The target was the chaperone NapD from Endozoicomonas montiporae.

Target sequence, possibly a single domain of the protein: MKHSTIDPVNDKAFTIAGLVVHTLPGCSASVADTLNGFAGVEVHQADPTGKLVVTVEEQAGEKTMIDTISRINQTQGVMSAALVYSHQGTED

Starting nanobody, numbered sequentially along the chain: QVQLQESGGGLVQPGGSLRLSCAASGRTFGIRSMSWFRQAPGKEREFVATALVKYGMTFYADSVQGRFTVSRDNAKNTVYLQMNSLKPEDTAVYYCAIYKAVSDYTLEDYWGQGTQVTVSS

Computed backbone of the complex, before any changes:
Amino acid sequence: MKHSTIDPVNDKAFTIAGLVVHTLPGCSASVADTLNGFAGVEVHQADPTGKLVVTVEEQAGEKTMIDTISRINQTQGVMSAALVYSHQGTED
Amino acid sequence: QVQLQESGGGLVQPGGSLRLSCAASGRTFGIRSMSWFRQAPGKEREFVATALVKYGMTFYADSVQGRFTVSRDNAKNTVYLQMNSLKPEDTAVYYCAIYKAVSDYTLEDYWGQGTQVTVSS
């Protein structure tokens, strides 16, 4: 059943990451629209300087976080994505 | 249409504190973040702090990390900026901004008119 350090099996557990994403000039709105279409991804802020505040949520039993962050980094117009927060929680 | 009402600016001595408030009213459904920006004369507007509506996460500019605290009152759609250990370089017009989802893919931003913070001895 388990074989990795990221191996949570808790039906209420989830992992949430907060990212700062920097985009190429003039791309912040289009990148934000694209990222909001990814499963588990929400854009919470997209300022004119090309800075986005983005969250990536991984539901209980999923191991999608790394793939999702990789997909964000590979999105056209994205210069970088930096992890600022990482939290594994349960329903309080 | 969202209306933003800012308050709490003023004149303060170096080392002092101020607390800014910004209340959002009107069509407030879909707000994802409430943020503070500032603009000093002759400079570009710069990010200060943001509070996410979800997850309780906060983000800060490096220049204010450890001195400023952003927080929200969920029930009132209000964001606060507690500014401690103020320095002359914090002098600026401070703007409240919200980012609101208007569709699955589109955010709109709304801005207050700004409140002046002046730090001088």

Every structure and every outcome described here was computed, and none was measured.

The first candidate, L52I/T58I, scored far below the starting design and had no reliable pose. In the binder's CDR2, Leu52 had rested on the target's His44 and Val53, while the backbone of Thr58 hydrogen-bonded to target Tyr85. Isoleucine branches closer to the backbone than leucine and lacks threonine's hydroxyl, so either mutation might have disturbed the fit. The starting design remained the incumbent.

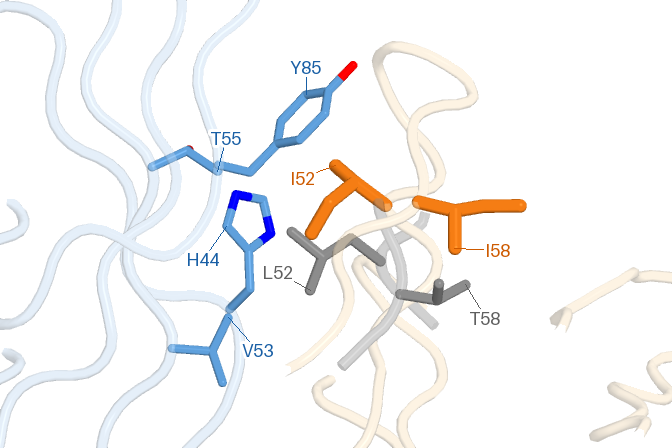
L52I/T58I beside target His44, Val53 and Tyr85, with old side chains in gray, new ones in orange and target residues in blue. These views use one predicted model apiece and draw its polar contacts as dashes; the discussion ignores those that don't recur across predictions.

With L52H/F59I, predicted affinity decreased sharply, and the complex could not be modelled with confidence. The binder's Phe59, also in CDR2, had covered a largely nonpolar patch of target strands formed by Gly18, Val20, Val53, Val84 and Tyr85. Isoleucine may have been too small to span it, and histidine at binder position 52 may have been too polar beside target Val53. Neither was kept.

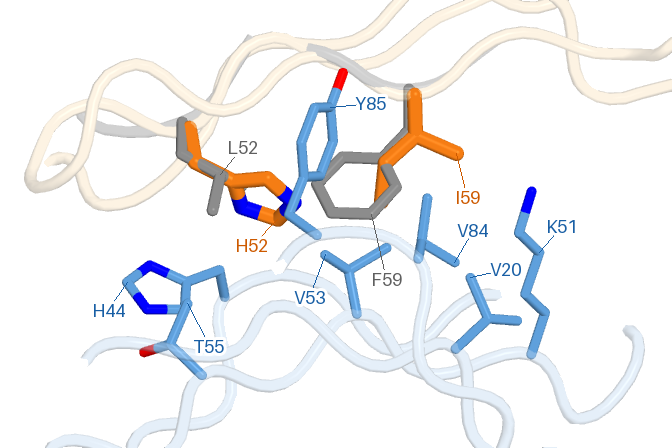
L52H/F59I laid onto the incumbent's pose, near target Val20, His44, Val53, Val84 and Tyr85.

Y55W was expected to help and became the incumbent. The binder's Tyr55, in CDR2, had lain against target Ile16 and Thr55 and hydrogen-bonded to Glu57. Tryptophan gave up that bond but packed against all of these residues. In this background, a broader ring apparently made up for the missing polar contact.

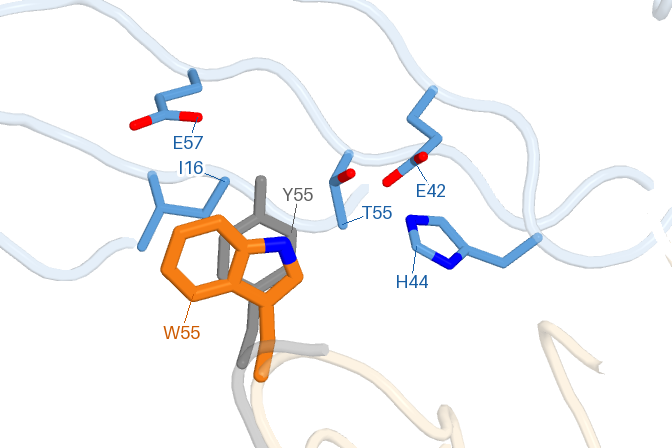
Y55W beside target Ile16, Thr55 and Glu57.

K54F/Y105D scored well below the new incumbent, with no dependable pose. Binder Lys54 in CDR2, salt-bridged to target Glu42 at the start, had only grazed Glu42 and His44 in the incumbent. Binder Tyr105 in CDR3 had lain on the target helix at Asn36 and Gly37. The pair removed a positive charge near Glu42 and traded a ring for a carboxylate near the target's acidic Asp33, and either could have been costly.

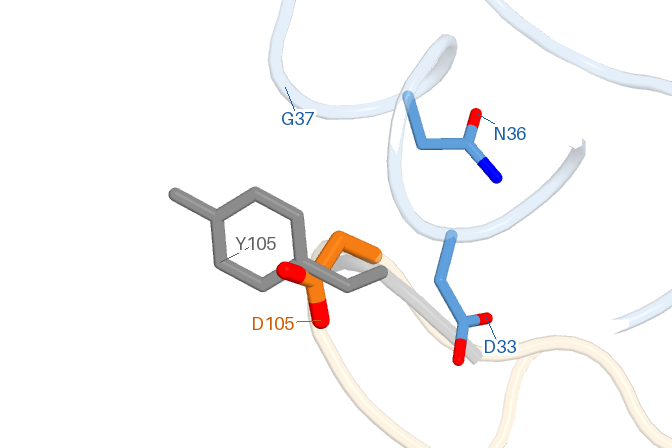
Y105D laid onto the incumbent's pose, near target Asp33, Asn36 and Gly37.

The CDR3 mutations Y99R/D104N were expected to hurt badly, and their placement was uncertain. Binder Tyr99 had packed along the target strand at Gln45, Ala46 and Asp47, whereas Asp104 had merely brushed target Asn36. Arginine might in principle have paired with Asp47, but a flexible, charged chain was perhaps a poor substitute for a flat ring. The candidate was dropped.

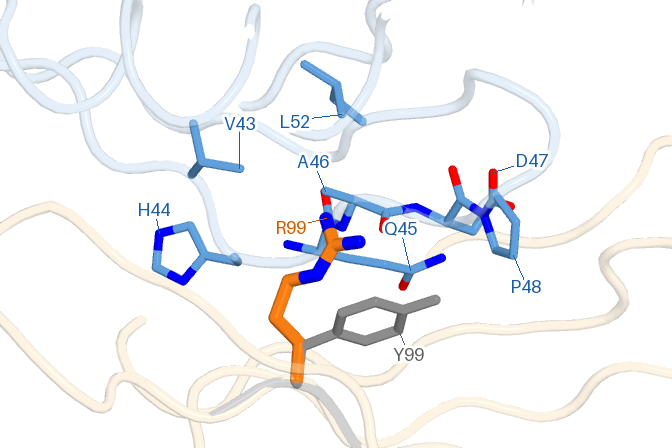
Y99R laid onto the incumbent's pose, near target Gln45, Ala46 and Asp47.

Predicted affinity fell steeply for S33N/F59L, which gave no trustworthy complex. In CDR1, binder Ser33 had sat against target His44 and hydrogen-bonded to its backbone, a close fit that the longer asparagine may have spoiled. Leucine at binder position 59 stayed hydrophobic but lacked the ring's breadth. Again the loss of Phe59 came with a second mutation, so its share was unknown.

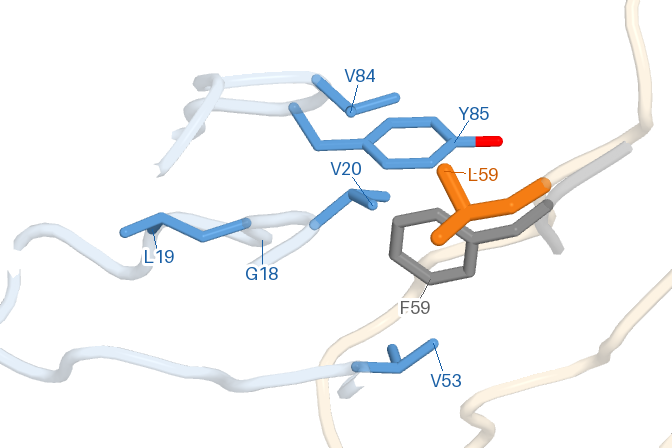
F59L laid onto the incumbent's pose, near target Gly18, Val20, Val53, Val84 and Tyr85.

S35D/Y99W also scored far below the incumbent, without a credible pose. The binder's Ser35 in CDR1 had hydrogen-bonded to target Gln45. Aspartate could still accept such a bond, but would bring a charge into the interface near target Asp47. Tryptophan kept binder position 99 aromatic, though it may have been too bulky.

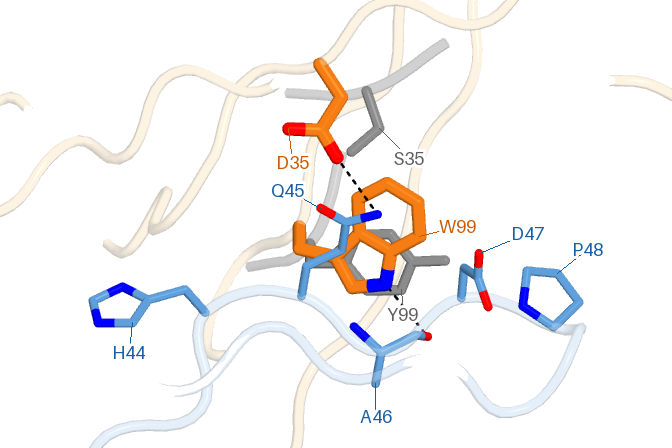
S35D/Y99W beside target His44 through Pro48.

For S35I/L107A, a large decrease in affinity was predicted and the binding mode was unresolved. Isoleucine could not supply the hydrogen bond from binder Ser35 to target Gln45. In CDR3, binder Leu107 had leaned on target Val43 and Gln45, which alanine would struggle to reach. Both mutations plausibly loosened the hold on the same strand, and both were discarded.

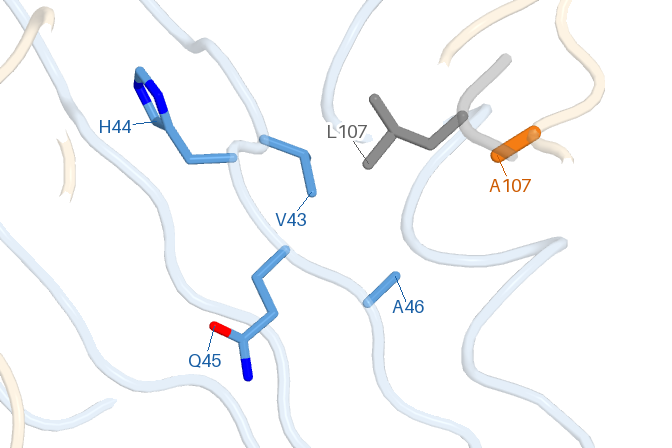
L107A laid onto the incumbent's pose, near target Val43 through Ala46.

Y99F/D104T scored above the incumbent and replaced it, carrying Trp55 forward. Binder Phe99 packed on target Gln45, Ala46 and Asp47 just as tyrosine had, suggesting that the hydroxyl was dispensable. Thr104, like the aspartate before it, made only glancing contact with target Asn36, but the backbone of neighboring binder Tyr105 gained a hydrogen bond to that residue. CDR3 may have settled better against the helix, although neither mutation could be credited alone.

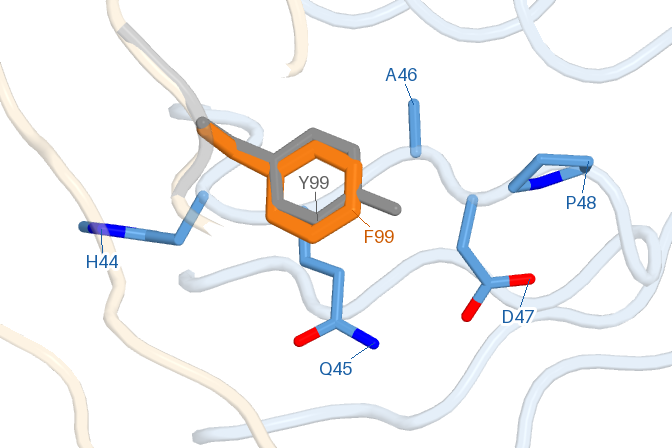
Y99F beside target Gln45, Ala46 and Asp47.

T58V/F99L was expected to hurt considerably and yielded no convincing pose. In the incumbent, binder Thr58 had hydrogen-bonded to target Tyr85 through both backbone and side chain. Valine has a similar shape but no hydroxyl, and leucine at binder position 99 offered no flat face to the target strand. The incumbent stood.

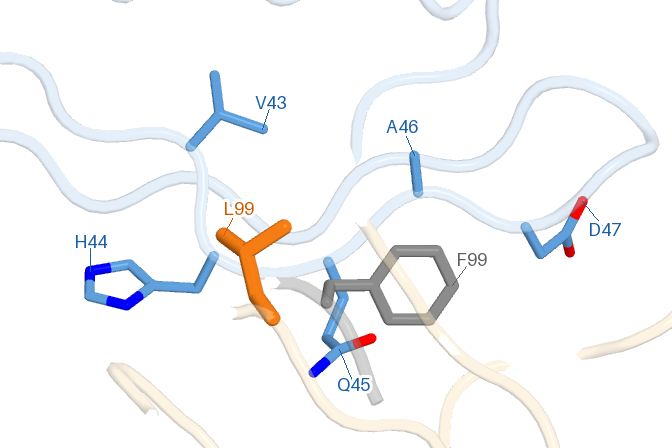
F99L beside target Val43 through Asp47.

T58V/F99S likewise scored far below the incumbent, this time in a shifted pose. Binder Val58 scarcely reached target Tyr85, and the hydrogen bonds there were gone. Binder Ser99 left the ring's former site to pack on and hydrogen-bond with target His44. The binder's Ser33 gained a bond to His44, and framework Phe37 met target Gln45 and Val53. However, Arg32 in CDR1 lost its hydrogen bonds to target Asn36 and the Val43 backbone, along with its packing on Glu42. The new contacts apparently did not repay those losses.

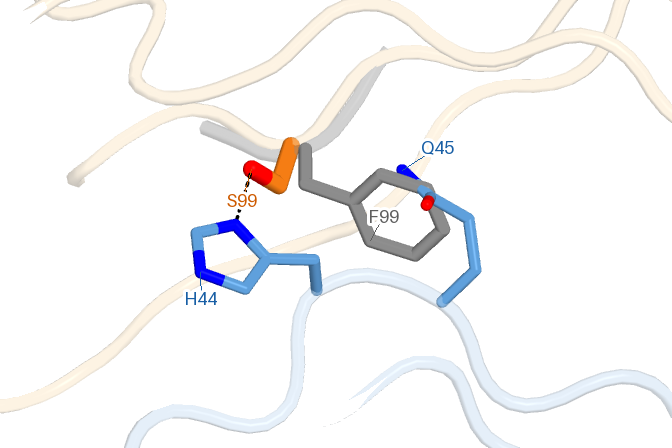
F99S near target His44 and Gln45, with the old binder laid onto the new pose.

M57Y/F99H lowered predicted affinity greatly and left the pose in doubt. Binder Met57 in CDR2 had fitted among target Ile16, Gly18, Thr55 and Tyr85, where a rigid tyrosine might not adapt as methionine could. Histidine retained a ring at binder position 99, but a smaller and more polar one. Neither mutation was carried forward.

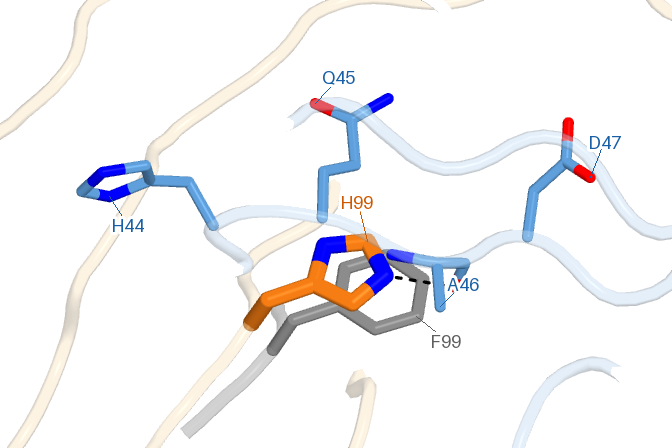
F99H beside target His44 through Asp47.

A large drop in predicted affinity also followed K54L/M57A, for which no firm pose emerged. Alanine would leave much of binder Met57's site empty, and leucine removed the charge of binder Lys54 near target Glu42. The lysine's contact had been slight in the incumbent, making lost packing the more tempting explanation, though an unproven one.

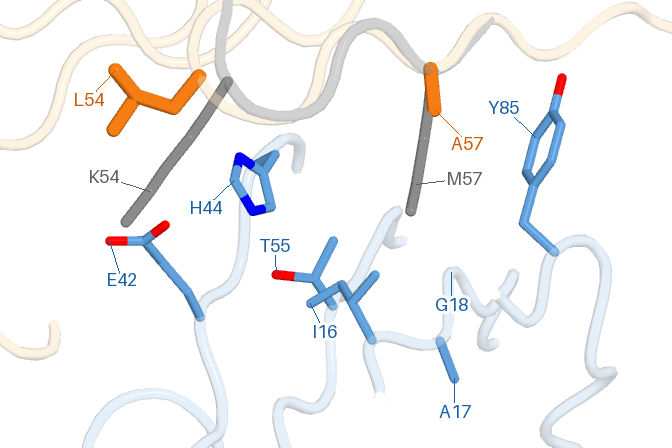
K54L/M57A laid onto the incumbent's pose, near target Ile16, Gly18, Glu42, Thr55 and Tyr85.

W55I/T104D was expected to hurt substantially, and its pose was unreliable. Binder Trp55 had by then spread across target Phe14, Ile16, Thr55 and Glu57, more surface than isoleucine could probably cover. The other mutation restored the original aspartate at binder position 104, possibly undoing part of the earlier gain. The incumbent was retained.

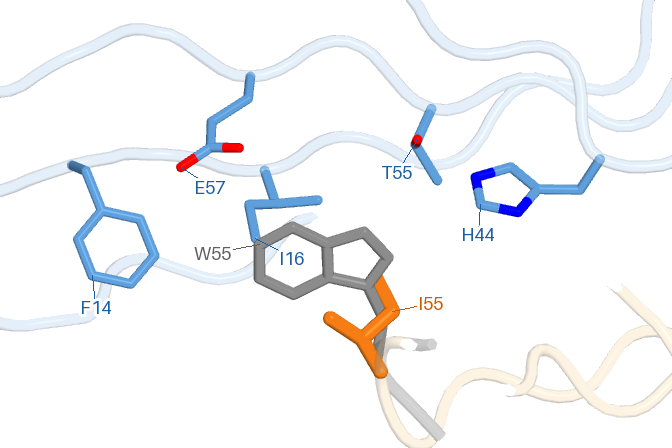
W55I beside target Phe14, Ile16, Thr55 and Glu57.

On its own, T50L scored far below the incumbent and could not be placed with confidence. Binder Thr50 in CDR2 had both packed against and hydrogen-bonded to target Gln45. Leucine removed the hydroxyl and added bulk. With no second mutation involved, the result suggested that this site beside the glutamine called for a small polar side chain.

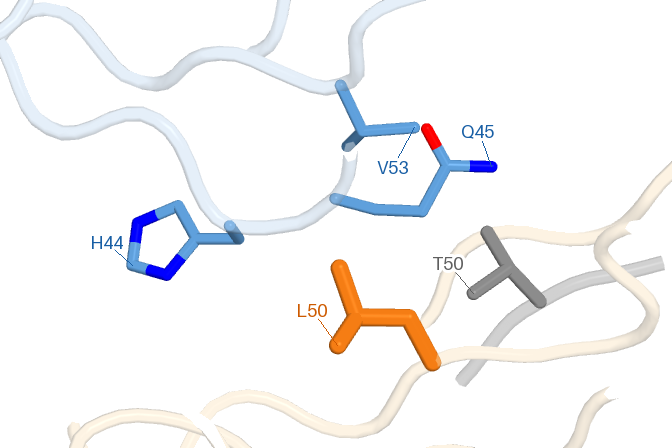
T50L beside target His44, Gln45 and Val53.

Predicted affinity increased with W55Y/G56D, which became the incumbent. The restored binder Tyr55 packed on target Ile16, His44 and Thr55, giving up tryptophan's contacts with Phe14 and Glu57. Binder Asp56 had no persistent target contact, nor had the glycine, and binder Met57 lost touch with target Gly18. The contacts did not explain the gain. Since tryptophan had earlier outscored tyrosine, Asp56 may have shaped CDR2 favorably, or the preference at position 55 may have depended on the surrounding sequence.

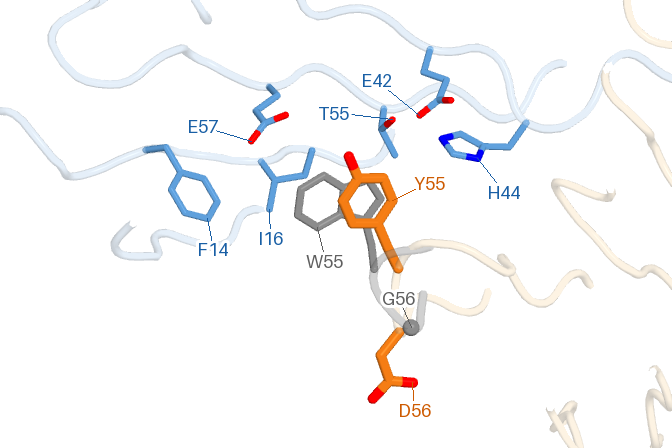
W55Y/G56D near target Phe14, Ile16, His44, Thr55 and Glu57.

Y55Q/D109P scored far below that incumbent and was set aside. Binder Gln55 still met target Ile16 and Thr55 but no longer His44, and Pro109 in CDR3 lost the aspartate's faint contact with target Pro48. Binder Phe47, Met57 and Leu107 picked up packing on target Gln45, Gly18 and His44, respectively. Meanwhile, binder Arg32 lost its salt bridge to target Glu42, and binder Leu52 and Met57 came away from target Val53 and Thr55, respectively. Either the missing ring or proline's constraint on CDR3 could have driven these rearrangements.

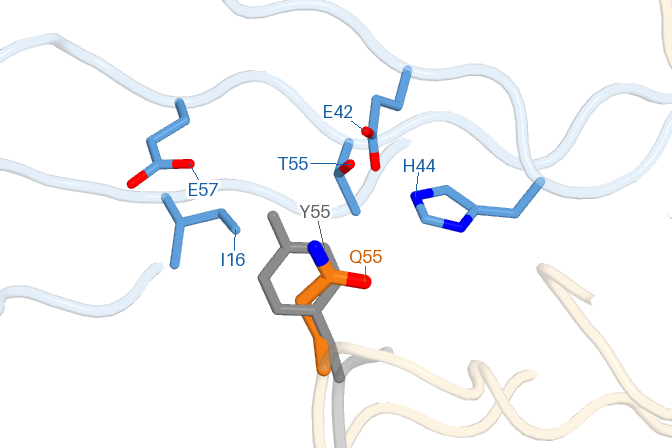
Y55Q beside target Ile16, His44 and Thr55.

The best design was therefore the W55Y/G56D candidate, which differed from the start by G56D/Y99F/D104T. It scored far above the starting design and had a confidently predicted interface.

Final nanobody: QVQLQESGGGLVQPGGSLRLSCAASGRTFGIRSMSWFRQAPGKEREFVATALVKYDMTFYADSVQGRFTVSRDNAKNTVYLQMNSLKPEDTAVYYCAIFKAVSTYTLEDYWGQGTQVTVSS

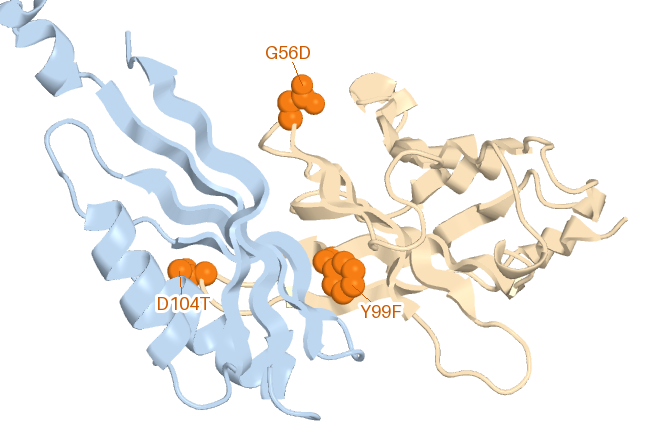
The whole final complex, with the target in pale blue, the binder in pale orange and side chains that differ from the start as orange spheres.

Overall, the predictions favored a binder that held the target's Glu42 to Asp47 strand with small polar residues and a ring. Binder Ser33 bonded to the His44 backbone, Ser35 and Thr50 bonded to Gln45, and Phe99 and Leu107 packed along the strand. Binder Arg32 and Lys54 supplied positive charges to target Glu42, with the arginine also bonding to Asn36 and the Val43 backbone. On the neighboring strands, the favored binder residues were an aromatic at 55, nonpolar Leu52 and Met57, a broad Phe59, and a hydroxyl-bearing Thr58 beside target Tyr85. Binder Tyr105 covered the target helix, and framework Phe37, Phe47 and Trp111 packed around target Asp47 to Lys51. Asp56 and Thr104 accompanied predicted gains despite little or no direct contact.

The predictions argued against enlarging the binder's small polar residues at 33, 35 and 50, removing the rings at 55, 59 and 105, losing Lys54's charge or Thr58's hydroxyl, and shortening Met57 or Leu107. At binder position 99 they favored only phenylalanine or tyrosine among the residues tried. Of these cautions, only the one against T50L rested on an isolated mutation, and the rest were inferred from pairs.